The target is a DUF1272 domain-containing protein.

Target sequence: MLELRPNCECCDADLPGDSPEAFICSFECTFCRNCTETRFQGRCPNCSGQLLPRPTRVGPALSNNPASTHRVLKPHSACK

Starting minibinder sequence: SLHEEEEMANEIYSRVIEKAREASPEEFEKIAKEIVEEIKRLGFSKEMMEEIIENYEMLGEMQKEKGKEKIAENMFKVYELLKNQ

Every structure and outcome here is a computer prediction, with nothing measured in the lab.

## Mutant 1: Y13M

By the model's reckoning, Y13M makes a weaker binder than the starting design. It trades an aromatic ring on the binder's helix 1 for a flexible thioether. Neither version docks convincingly, so no contacts explain the difference. The starting sequence remains the working design.

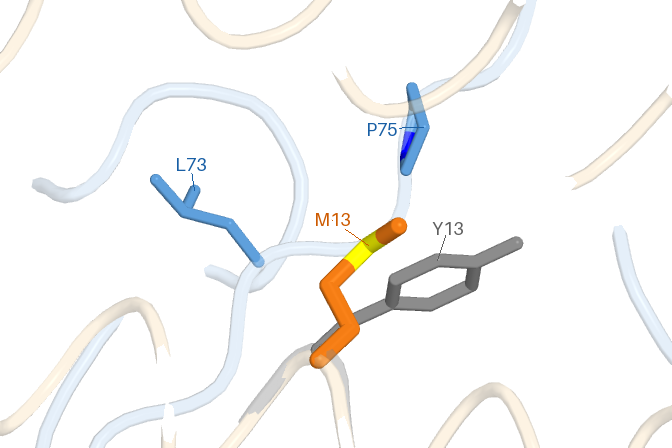
Y13M near target L73 and P75, with the old binder overlaid on the new pose, the old side chain gray, the new one orange and target residues blue. Dashes in these pictures mark polar contacts in a single prediction; the text follows the consensus of the predictions, so the two can differ.

## Mutant 2: R21M

If we introduce R21M, we see looser predicted binding. The binder's helix 1 loses a positive charge, but with no reliable placement before or after, we cannot assign that charge a partner. The arginine stays.

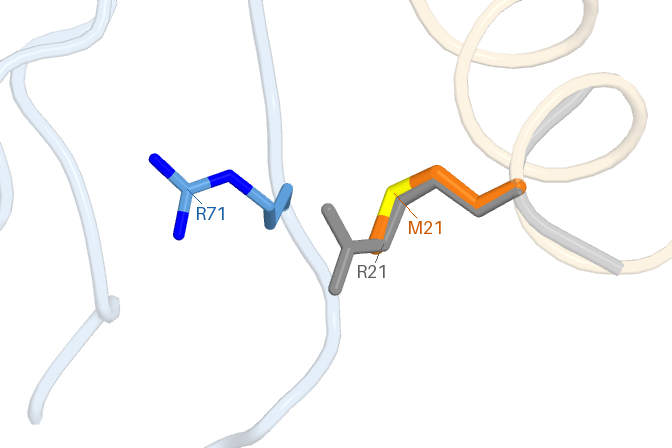
R21M near target R71, with the old binder overlaid on the new pose.

## Mutant 3: I17V+R21Q

The prediction is that I17V+R21Q weakens binding. The pair shortens a hydrophobic side chain and removes a charge one turn along the binder's helix 1. The docking is still uncertain, and we cannot separate the two effects. Neither substitution is kept.

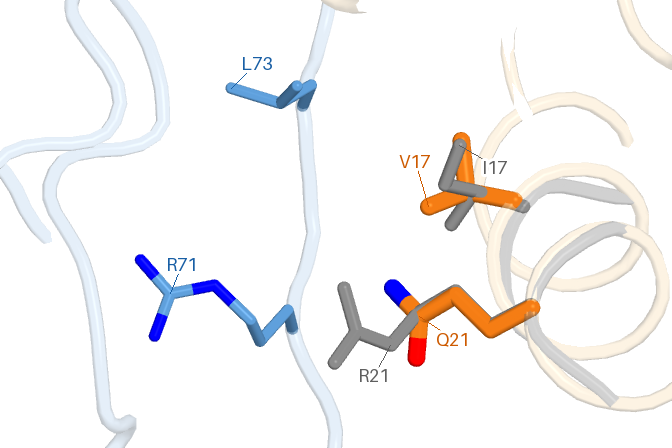
I17V+R21Q near target R71 and L73, with the old binder overlaid on the new pose.

## Mutant 4: Q63Y+K66F

The Q63Y+K66F mutant is expected to bind the target worse. Aromatic rings replace two flexible polar side chains on the binder's helix 3, again without a trustworthy interface to interpret. Both are dropped.

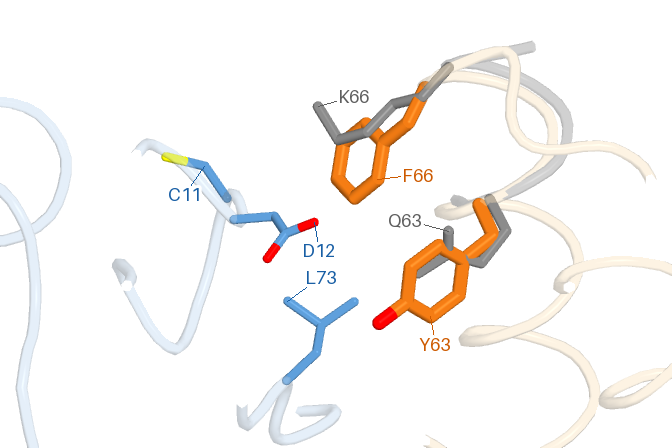
Q63Y+K66F near target C11, D12 and L73, with the old binder overlaid on the new pose.

## Mutant 5: N10Y+I17N

As modelled, N10Y+I17N is a stronger binder than the working design, and the complex now has a well-defined arrangement. On the binder's helix 1, Y10 lies against target K74 and P75, while N17 hydrogen-bonds to target D12 and rests on target L73.

An aromatic face suits a proline ring and the aliphatic stem of a lysine, and asparagine offers a carboxylate the donor that isoleucine lacks. Either could plausibly help, but they arrive together, so the credit belongs to the pair. Both enter the working design.

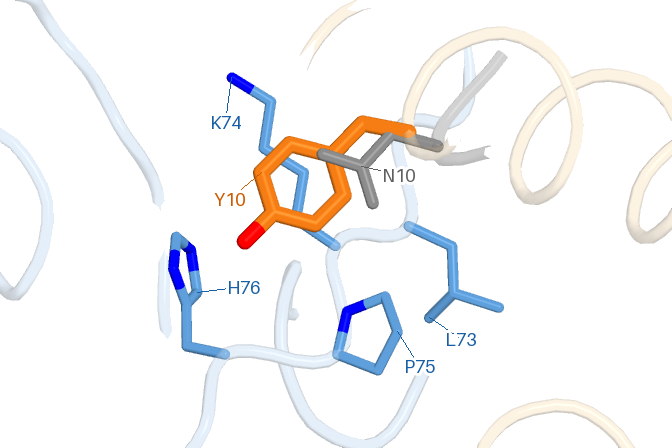
N10Y beside target L73, K74, P75 and H76.

## Mutant 6: K66H

With K66H, we see tighter predicted binding. The lysine on the binder's helix 3 hydrogen-bonds to the backbone of target C11 and D12, whereas histidine sits against target C11 and A13. Binder M58 also picks up target C79. A compact ring may fit this loop better and let the helix settle. H66 is carried forward.

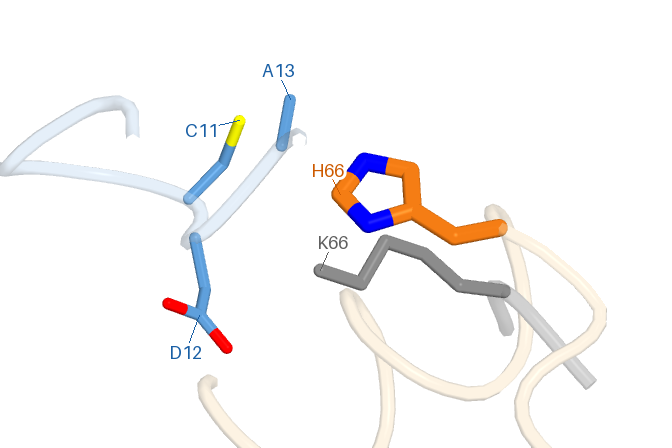
K66H beside target C11, D12 and A13.

## Mutant 7: Y13F

The calculation suggests that Y13F weakens binding. Phenylalanine keeps the tyrosine's contact with target P75 and adds target L73, but over on helix 3, binder M58 loses target P75 and C79. Removing the hydroxyl may shift how the two helices meet the target, at a cost that outweighs the local gain. We keep the tyrosine.

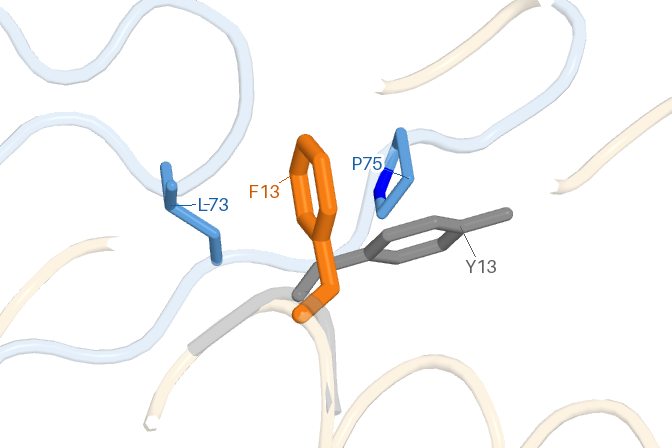
Y13F beside target L73 and P75.

## Mutant 8: M62F

The M62F mutant is predicted to bind the target better. Methionine at this helix 3 position touches target C11; phenylalanine holds that contact and also reaches R39 in a target helix. The broad, rigid ring probably fills the space between them more fully, and aromatic faces generally sit well against arginine. F62 joins the working design.

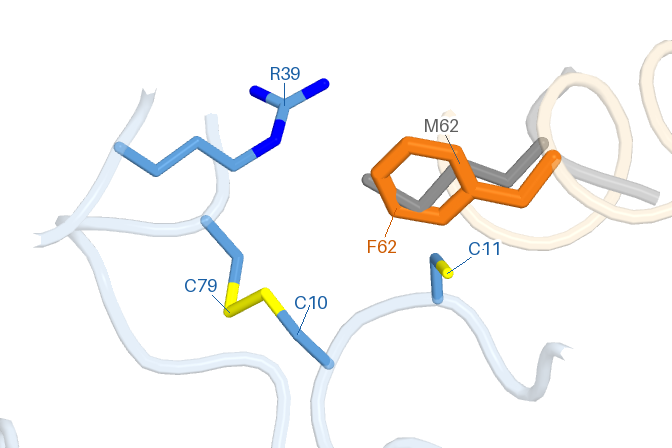
M62F among target C10, C11, R39 and C79.

## Mutant 9: M8R

By the model's estimate, M8R is about as good a binder as the working design. Neither side chain at this helix 1 position makes lasting contact with the target, which probably explains why the added charge matters so little. The methionine stays.

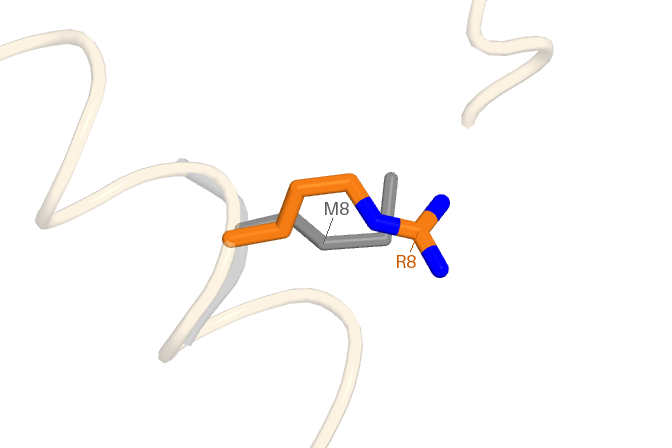
M8R, with no target residue close enough to draw.

## Mutant 10: R21Q

If we introduce R21Q, predicted binding becomes far looser. On helix 1, binder R21 forms salt bridges with target D12 and D14 and leans on target R71 despite their like charges. With the shorter, neutral glutamine, the binder no longer docks reliably. The attraction to the aspartates seems to outweigh any repulsion, which is consistent with the earlier R21M result. The arginine is retained.

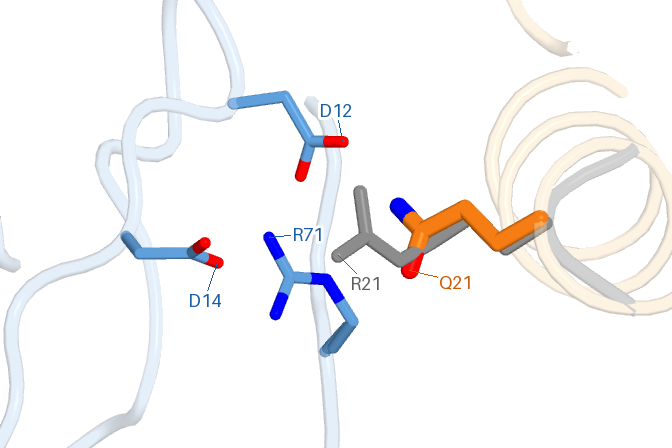
R21Q overlaid on the earlier design's pose, beside target D12, D14 and R71.

## Mutant 11: Y10H+R21K

The prediction is that Y10H+R21K greatly weakens binding. In the working design, binder Y10 covers target K74 and P75 and binder R21 pairs with the target aspartates; the mutant has no dependable placement. Histidine offers a smaller ring, and lysine keeps the charge without arginine's reach or forked hydrogen-bonding group. Either could be responsible, and neither is kept.

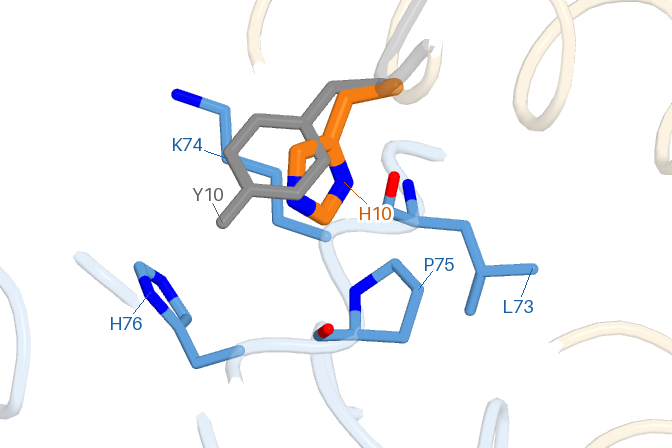
Y10H overlaid on the earlier design's pose, beside target L73, K74, P75 and H76.

## Mutant 12: Y10Q

The Y10Q mutant is expected to bind the target much worse. Here binder N17 and R21 are intact, so replacing the tyrosine is enough to leave the docking uncertain. Its broad face against target K74 and P75 looks like an anchor that a small polar side chain cannot supply, a reading that also fits the asparagine and histidine versions. Y10 stays in the binder.

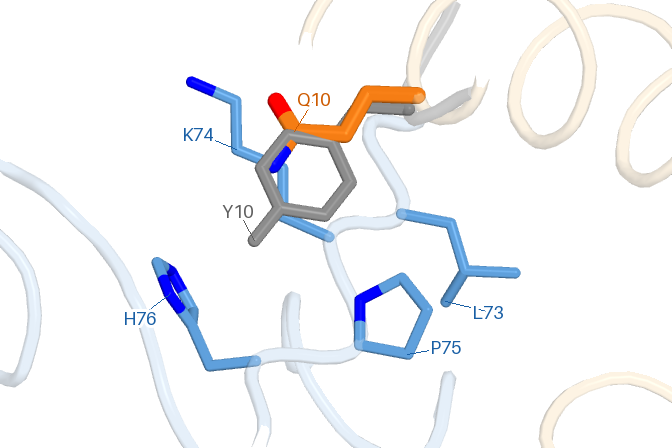
Y10Q overlaid on the earlier design's pose, beside target L73, K74, P75 and H76.

## Mutant 13: Y13F+M58W

As modelled, Y13F+M58W is a far weaker binder than the working design. Beforehand, binder Y13 rests on target P75 and binder M58 on target C79 and K80; afterwards, no convincing complex emerges. Tryptophan may be too bulky for this spot, but Y13F is unfavorable alone in an earlier background, so we cannot pin the loss on M58W. Both are discarded.

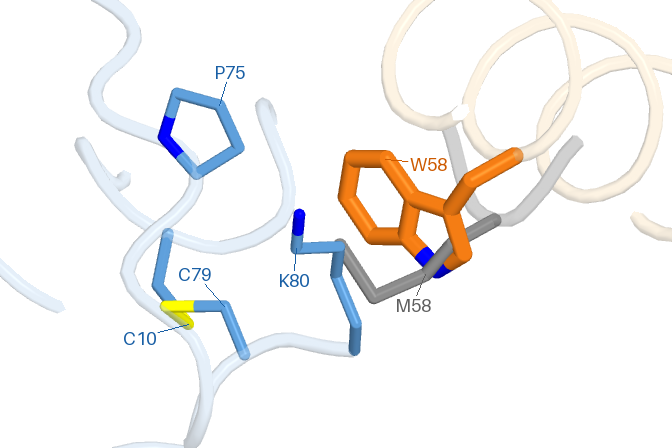
M58W among target C10, P75, C79 and K80.

## Mutant 14: E54G

With E54G, predicted binding holds about steady. Glycine removes the salt bridge from the binder's helix 3 to target K80, while neighboring binder N55 gains a hydrogen bond to that lysine. The new bond may compensate, or the salt bridge may simply be worth little. The working design keeps its glutamate.

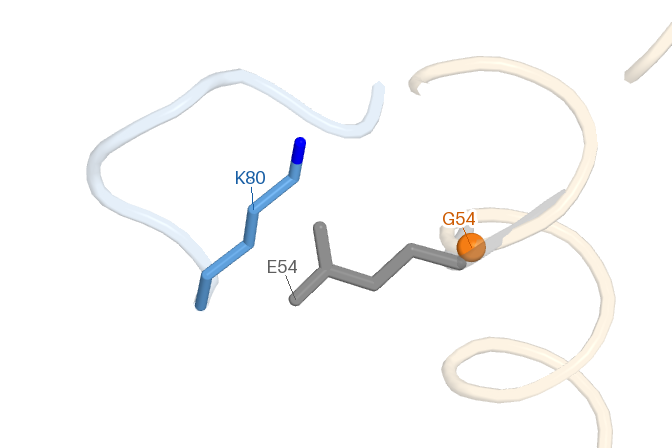
E54G beside target K80.

## Mutant 15: E18D

The calculation suggests that E18D strengthens binding. Glutamate on the binder's helix 1 only grazes target H70 and R71, and aspartate, with the same charge on a shorter stem, only grazes target R71. These marginal contacts do not explain the gain. D18 is carried forward.

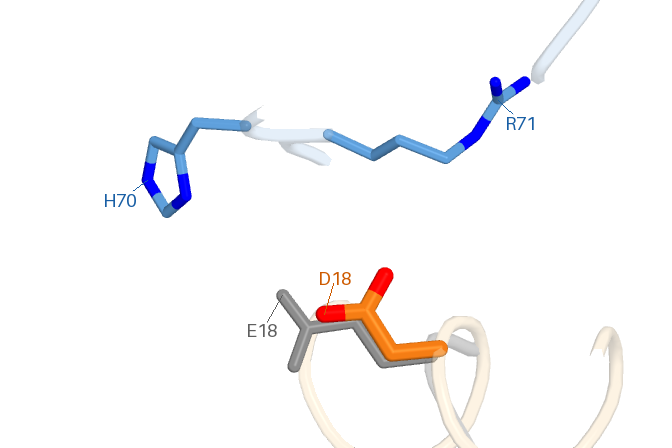
E18D near target H70 and R71.

## Mutant 16: Q63F

The Q63F mutant is predicted to bind the target far worse. Glutamine on the binder's helix 3 hydrogen-bonds to target D12, and with phenylalanine the binder loses its defined placement. The ring cannot make that bond and may crowd a carboxylate that binder N17 and R21 also engage. The earlier Q63Y+K66F result is compatible with crowding, though it does not isolate it. The glutamine stays.

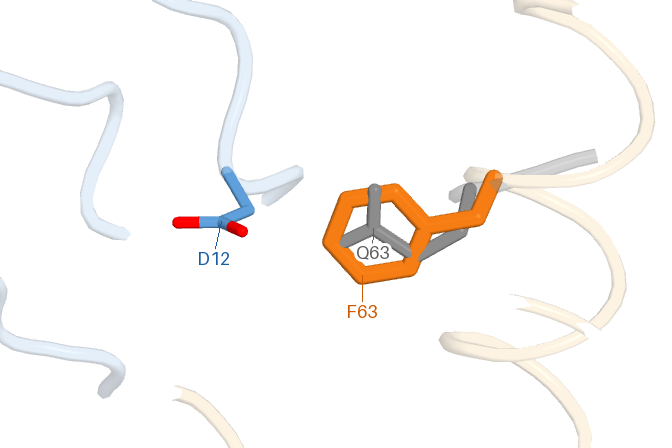
Q63F overlaid on the earlier design's pose, beside target D12.

## The resulting design

The best design carries N10Y+I17N+E18D+M62F+K66H. It is predicted to bind far better than the starting sequence, with a confidently modelled interface.

Final sequence: SLHEEEEMAYEIYSRVNDKAREASPEEFEKIAKEIVEEIKRLGFSKEMMEEIIENYEMLGEFQKEHGKEKIAENMFKVYELLKNQ

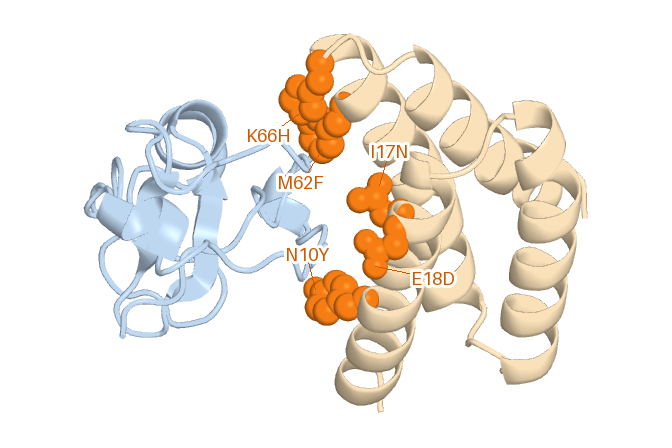
The whole final complex, with the target pale blue, the binder pale orange and side chains that differ from the start as orange spheres.

## What this target wants from a binder

The predictions favor polar partners for the target's acidic loop. Binder N17 and Q63 hydrogen-bond to target D12, and binder R21 bridges target D12 and D14. Beside this cluster, rings do well: binder F62 lies against target C10, C11 and R39, while binder H66 contacts target C11 and A13 and, in the final complex, hydrogen-bonds to that cysteine's backbone.

Along the target's L73 to K80 stretch, they mostly favor close packing. The binder supplies tyrosines at 10 and 13 around target P75, and a methionine at 58 against target P75, C79 and K80. Binder S14, N55 and L59 also contact this stretch but are untested. Aspartate is preferred at binder position 18 for unclear reasons, while positions 8 and 54 tolerate the substitutions tried.

The binder changes to avoid, by these predictions, are a small polar residue at 10, a neutral one at 21, phenylalanine at 63 and loss of the tyrosine at 13. Lysine at 21 and tryptophan at 58 are suspect too, although each appears only alongside another substitution.